# Shaping a minibinder against Rpo11

The target is the DNA-directed RNA polymerase subunit Rpo11 from Candidatus Parvarchaeota: MMEIKVLEKEDSSIKFRVQGGTQSVLNLIKEEADSFDNVTFAGFVMEHPLEKSSIFVIKTDGKDAEKTLKKIIEKTESDLKEAKKELNALFK

The starting design is a 93-residue minibinder: SSELLKKFEELESKVGSINKPVSRIAERIENDKTPSVKFRLKQIERMHKVLKSIGLLDDEAQEFIVEVLEKLYKKNKDGKKEIDAVIEEVLKN

Backbone model:
């Protein structure tokens, strides 16, 4: 069961803990964030490997950290949808 | 927050749903007594490019692709050089 707890929420920075789930999603979001020019930092560290607890931080150069995180997630969802469509087309 | 949790759960589900078409290539090669090396290599190269382009080409995905390529070779040994070239390309990435 996945749990998320927001640890810090400021205009230009969001820090949250993700417990459960997989590091694949955190990696995807981190790599997707690199394509956003207003992102000054995006990354995560595994806090407790056995409990699958990680802390993710994103920082932006403006007062738009939460809005930017939402856009990054939306783009990640879109890219996954297109990738699944391409993979399924291999079996047509 | 519950909104962020919902979004992460949706992403986790979408990542998991990628595994179905990925594993189907291996299934098709296993069930084919004499697979076309040219055709199956084209499928595997397309899969590799898609996974790489979206950032899902981790160590496990690379190992899976290599295993599928080795399975293809065992079923059709005439294509060894072509299969080895794709394995080398996958491992460079």

The site is long and largely hydrophobic. The binder's first helix begins on a patch formed by target M2, I4, F16, V25, L26 and I29, then follows the target's last helix from K70 toward F91. The binder's second helix covers target A83, E86, L87 and L90.

All structures, and the effects of all substitutions, are computed predictions rather than measurements. Each design is made from the running best, initially the starting sequence, and compared with it.

## The hydrophobic patch and its charged rim

Design 1 combines E3Q and K7E. Binder E3 forms a salt bridge with target K70, and K7 lies against target I73. The pair ranks worse. E7 keeps its contact, but Q3 has no steady partner. Rearranging the rim's charges may cost more than the polar contacts gained elsewhere repay.

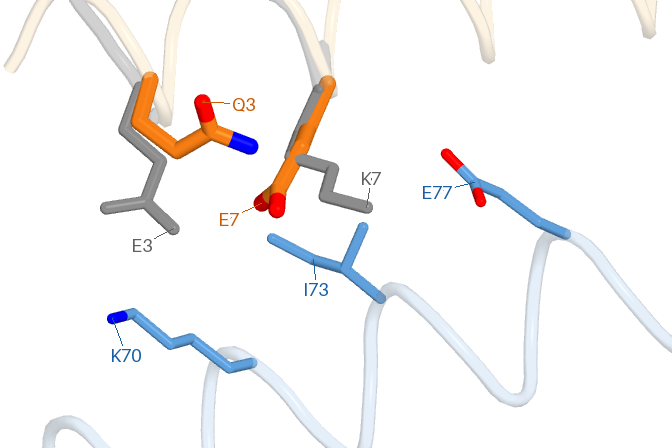
K7E and E3Q beside target K70, I73 and E77, with old side chains gray, new ones orange and target residues blue. Here and below, any dashes link polar atoms that lie close in one sampled model; the description keeps to bonds found in a majority of the models.

Design 2 makes L4R and F8S. Both original residues touch target I4 and F16, and F8 also reaches target M2, V25, L26, I29 and I73. It ranks far lower, with no reliable placement on the target. A charge and a small hydroxyl group are probably poor replacements for nonpolar bulk here.

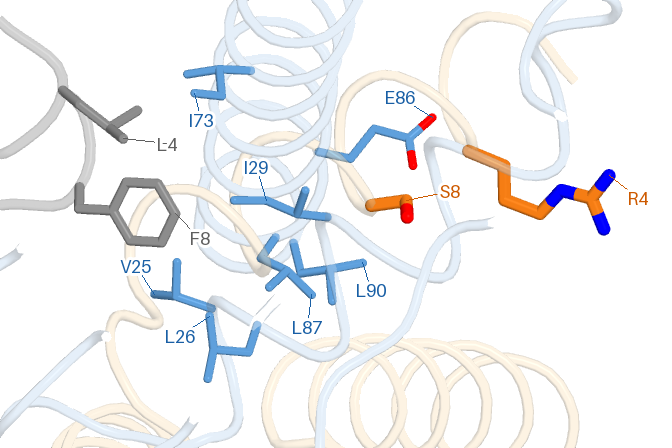
F8S and L4R overlaid on the earlier design's pose, with target residues including V25, L26, I29 and I73.

In design 3, L5V shortens a leucine lying across target M2, E3 and I4, while Q43R replaces a glutamine hydrogen-bonded to the backbone of target L90. This is predicted to diminish binding greatly. V5 reaches only target I4, and R43 rests on target F91 without the hydrogen bond. Either loss could be responsible.

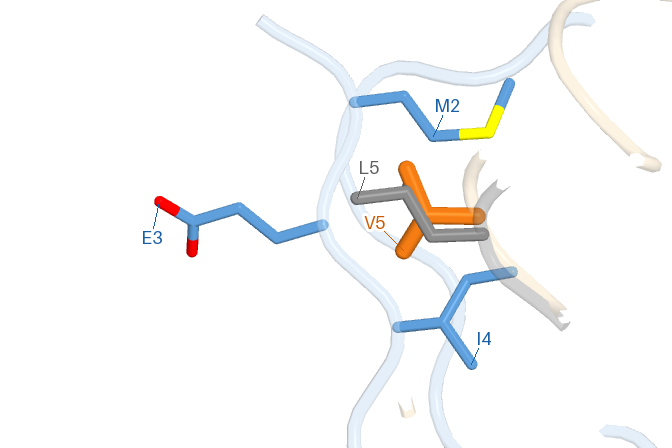
L5V beside target M2, E3 and I4.

Design 4 introduces K7H, E10L and M47N. Binder K7 touches target I73, E10 sits near the like charge of target E77, and M47 meets target L87. The result ranks much worse and has no dependable bound structure. A polar asparagine against leucine is one plausible cause, though the substitutions are not separated.

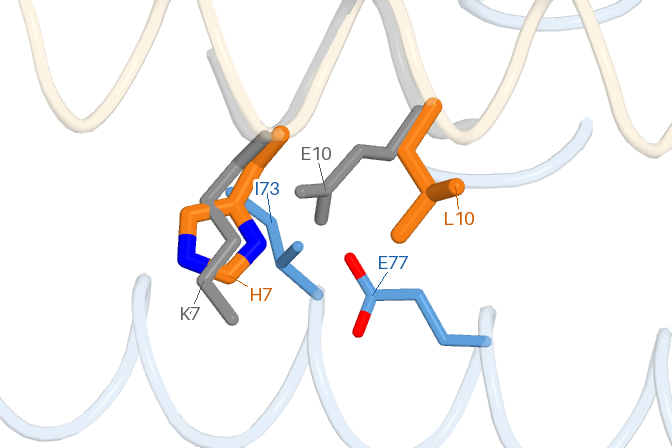
K7H and E10L with target I73 and E77.

## Along the target's last helix

Design 5 pairs S17E with R46K. Binder S17 hydrogen-bonds to target K84, and R46 leans on target L90. It ranks better and becomes the running best. E17 now forms a salt bridge with target K84, and K46 forms one with target E86 while keeping its old contact. Matching the charges that flank the helix's hydrophobic face probably helps, although neither substitution can take sole credit.

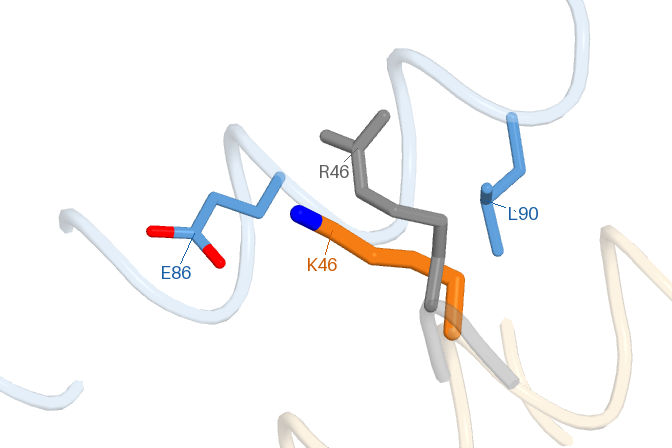
R46K with target E86 and L90.

Design 6 carries I18M and L56Y. Binder I18 sits against target A83, K84 and L87, while L56, in a loop, touches target L28. Predicted binding diminishes sharply. M18 shifts to target L80 and K84, and Y56 finds no lasting contact, suggesting that at least one new shape fits poorly.

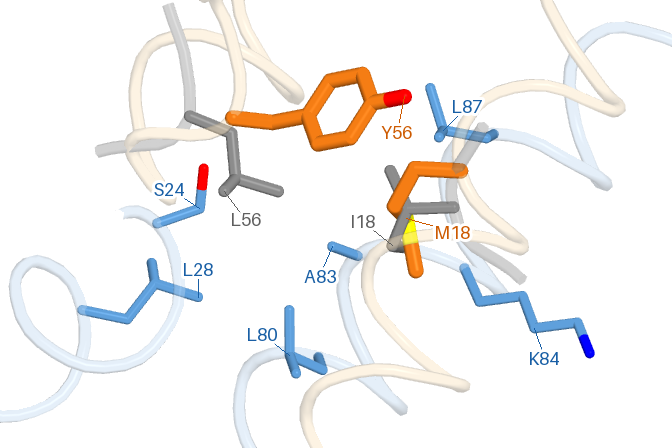
I18M and L56Y among target L28, L80, A83, K84 and L87.

Design 7 changes the same isoleucine through I18V and adds R28K and F39K. Binder R28 touches target F91, whereas F39 has no steady partner. The ranking is about the same, so the substitutions are not kept. K28 stays on target F91, and V18 contacts target L80 and K84, just as M18 did. That shift appears tolerable, which casts suspicion on L56Y in design 6 without clearing methionine.

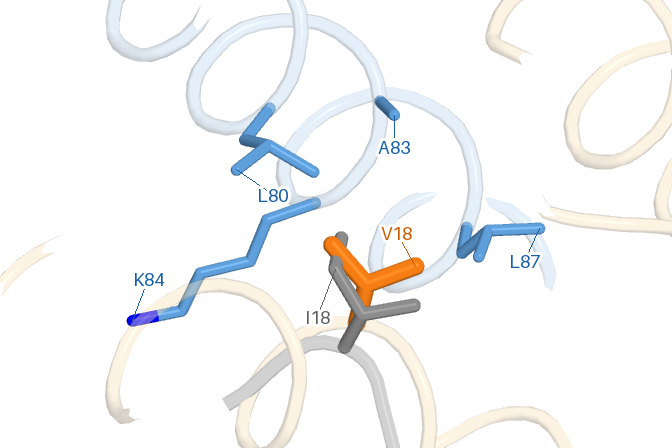
I18V with target L80, A83, K84 and L87.

## The central contacts of both binder helices

Design 8 installs two aromatic rings, L11Y and E12F. Binder L11 nestles among target V25, I29, I73, T76 and E77. E12 touches target M2, G21 and V25 and hydrogen-bonds to the backbone and side chain of target T22. The design ranks far worse, and its position on the target is uncertain. The rings may crowd the interface, and phenylalanine cannot supply those hydrogen bonds.

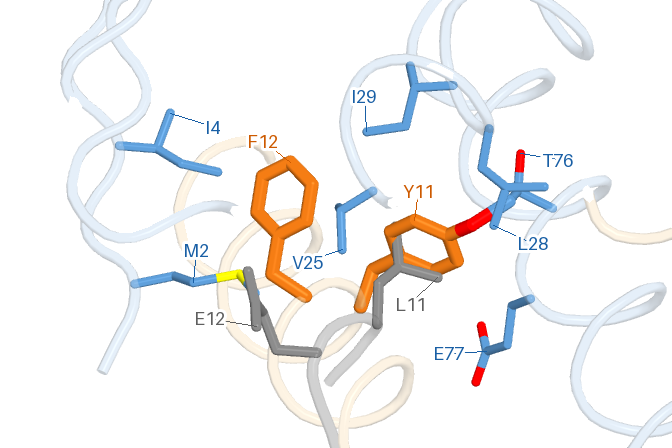
L11Y and E12F near target M2, V25, I29, T76 and E77.

Design 9 revisits those positions with L11A and E12L, adding E10D near target E77. It ranks lower. D10 leaves the interface, A11 retains only target E77, and L12 lies on target M2, V25 and I29 without hydrogen bonds. Binder L4 also moves from target I4 and F16 to K70 and I73, so the helix seems to settle differently once its central contacts change.

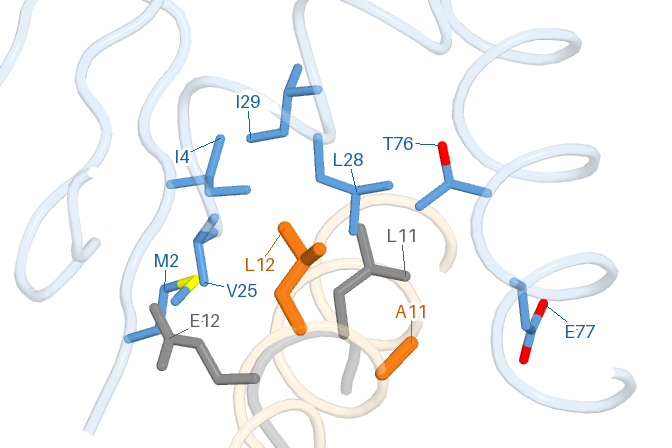
E12L and L11A near target M2, V25, I29, T76 and E77.

Design 10 makes F8M in the hydrophobic patch and R24K at a contact with target F91. The rank hardly moves, and the running best stands. K24 keeps its contact, and M8 still covers target M2, I4, V25 and I29, although binder E12 loses its hydrogen bonds. Flexible, nonpolar methionine appears to be an adequate stand-in for the ring.

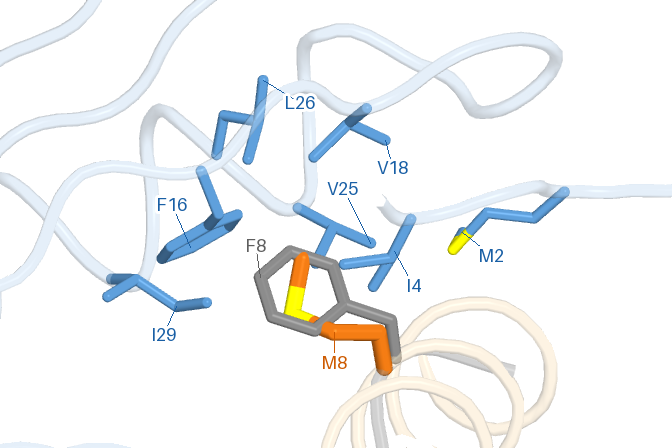
F8M among target M2, I4, F16, V25, L26 and I29.

Design 11 alters the second helix with Q43F and V50H. Binder Q43 bonds to the backbone of target L90, and V50 fits against target A83, E86 and L87. It ranks much lower, with no convincing bound arrangement. Histidine may be too large and polar for the valine's place, and phenylalanine removes a hydrogen-bonding group.

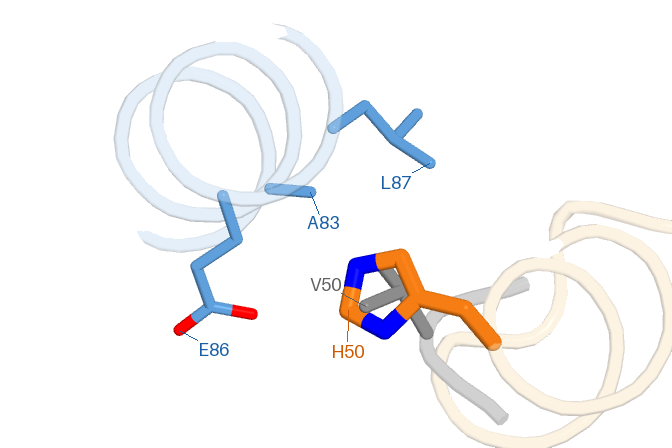
V50H with target A83, E86 and L87.

In design 12, V15L enlarges a residue touching target L80, and E17D shortens the acid paired with target K84. The combination ranks worse. L15 additionally reaches target S24 and L28, but D17 only grazes its partner, and both salt bridges from design 5 disappear. The extra packing apparently does not make up for them.

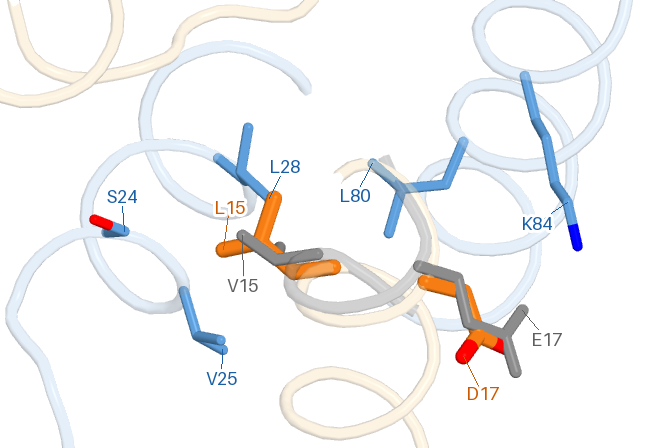
V15L and E17D with target S24, L28, L80 and K84.

## Around the target's N-terminus

Design 13 combines E3V, E12N and I25V. The original residues pair with target K70, hydrogen-bond to target T22 and touch target F91, respectively. The set is predicted to diminish binding markedly. Binder V25 keeps its contact, but V3 has none, N12 touches only target V25, and the salt bridge from binder K46 is gone. The combined loss of polar contacts is a likely explanation.

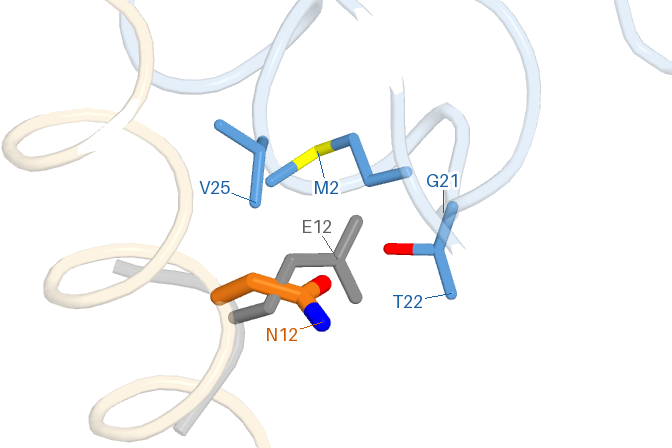
E12N beside target M2, G21, T22 and V25.

Design 14 makes E9Y, where the glutamate just brushes target M2, and repeats R24K beside target F91. It ranks far lower. Y9 lies against target M2 and bonds to its backbone, but binder E12 loses a hydrogen bond and K46 its salt bridge. Since design 10 tolerates R24K, the tyrosine is the likelier cause, despite its new contacts.

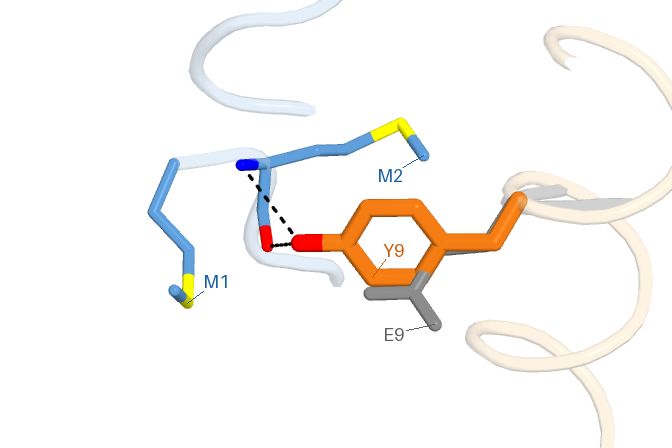
E9Y with target M1 and M2.

Design 15 places F8Y in the hydrophobic patch, along with I18V near target K84 and R28K near target F91. It ranks much worse. Y8 trades target F16 for V18, while binder L5 loses target M2 and E3, and K46 loses its salt bridge. Design 7 tolerates the other two substitutions, so the probable cost is a hydroxyl group pushed into nonpolar surroundings.

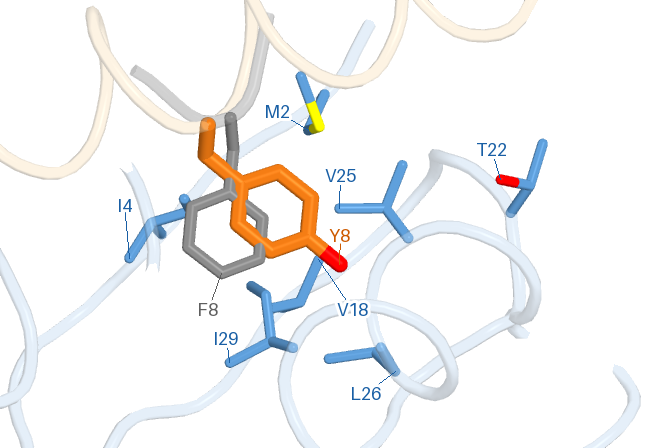
F8Y among target M2, I4, V18, V25, L26 and I29.

## From target E77 to F91

Design 16 pairs E3D, at the salt bridge to target K70, with E10L, next to the like-charged target E77. Predicted binding is essentially unchanged, and neither is kept. D3 scarcely reaches the lysine, while L10 rests on the glutamate. Relief of repulsion may offset the lost bridge, or both may matter little. The result also points toward K7H or M47N as the trouble in design 4.

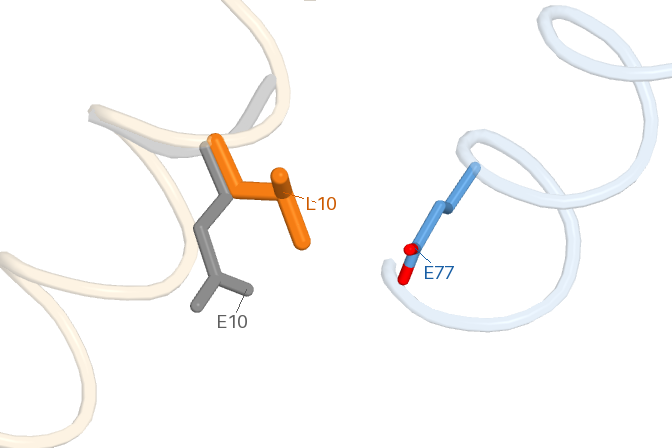
E10L beside target E77.

Design 17 introduces K14R and I25Y. Binder K14 lies along target E77 and L80, and I25 touches target F91. This pair ranks far worse. R14 approaches the positive charge of target K81. Y25 keeps its contact, but neighboring binder P21 and R24 lose theirs with target L87 and F91. Repulsion and crowding are both plausible.

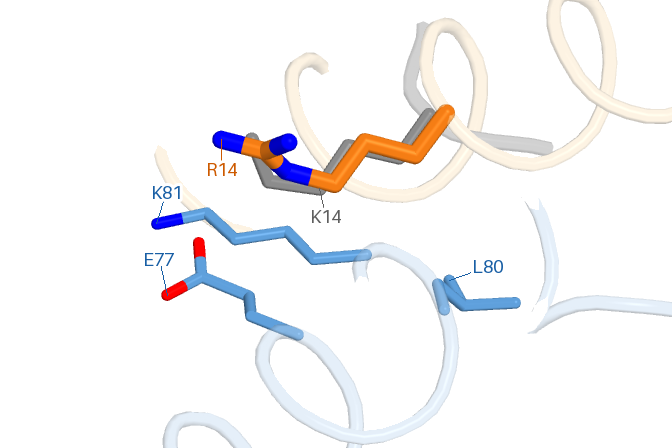
K14R with target E77, L80 and K81.

Design 18 makes P21A and I25V, at residues touching target L87 and F91. It is predicted to boost binding and becomes the running best. A21 keeps its contact, binder V25 adds target L90, and binder I29, F39 and R40 gather around target F91. Removing a proline from the helix and trimming a nearby side chain may let this end fit more closely, even though binder L11 and V15 give up some contact.

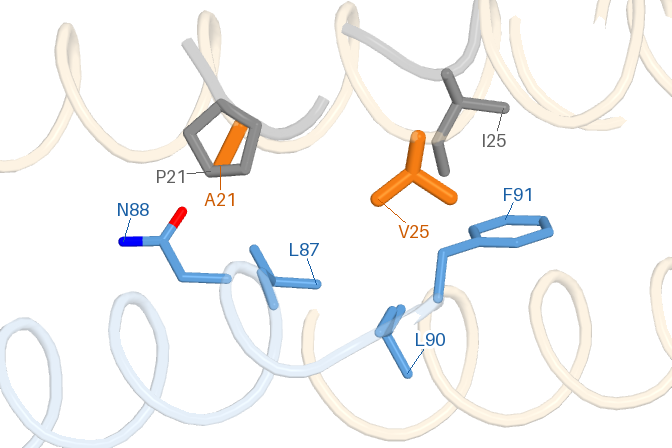
I25V and P21A with target L87, N88, L90 and F91.

Design 19 brings in I29A, S53A and I54A. Binder I29 touches target F91, S53 has no steady partner, and I54 meets target D79 and A83. It ranks higher and is kept. A29 still touches target F91, A53 stays free, A54 only skims target L28 and A83, and binder L56 gains target L80. The contacts explain little here, though alanine's preference for helices may contribute.

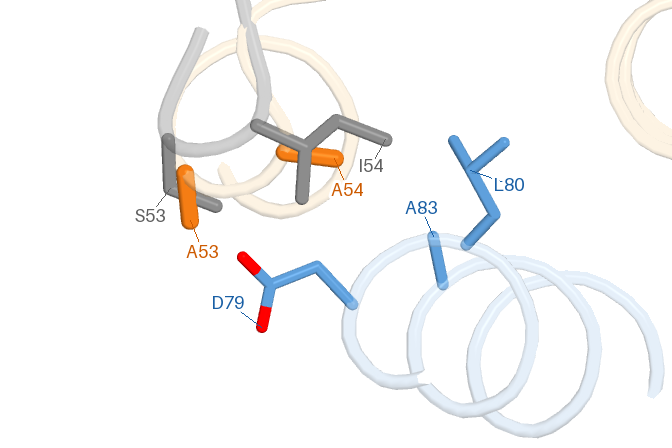
I54A and S53A near target D79, L80 and A83.

## The whole interface

Design 19 is the best overall and ranks far better than the start. It carries S17E, P21A, I25V, I29A, R46K, S53A and I54A: SSELLKKFEELESKVGEINKAVSRVAERAENDKTPSVKFRLKQIEKMHKVLKAAGLLDDEAQEFIVEVLEKLYKKNKDGKKEIDAVIEEVLKN

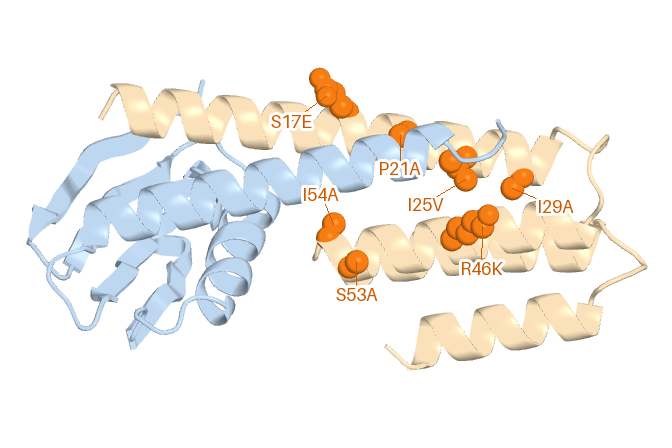
The final complex, with the target pale blue, the binder pale orange and side chains that differ from the start as orange spheres.

The predictions favor a nonpolar anchor of binder L4, L5, F8 and L11 on the patch around target I4, V25 and I29. Position 8 appears to accept methionine but not tyrosine. Beside it, the best design retains E12 to hydrogen-bond with target T22.

Along the target's last helix, they favor moderate hydrophobic side chains at binder positions 18, 47, 50 and 56, flanked by glutamate at 17 facing target K84 and lysine at 46 against target L90. Of the two salt bridges gained along the way, only that of E17 remains in the final model. Near target F91, they favor small residues at binder positions 21, 25 and 29, with R24, R28 and Q43 bonding to the target backbone. Alanine also suits positions 53 and 54.

The predictions disfavor designs that put polar groups into the hydrophobic contacts or add aromatic bulk at binder positions 9, 11, 12, 25, 43, 50 or 56. Because these substitutions come in combinations, the overall pattern is firmer than the verdict on any one position.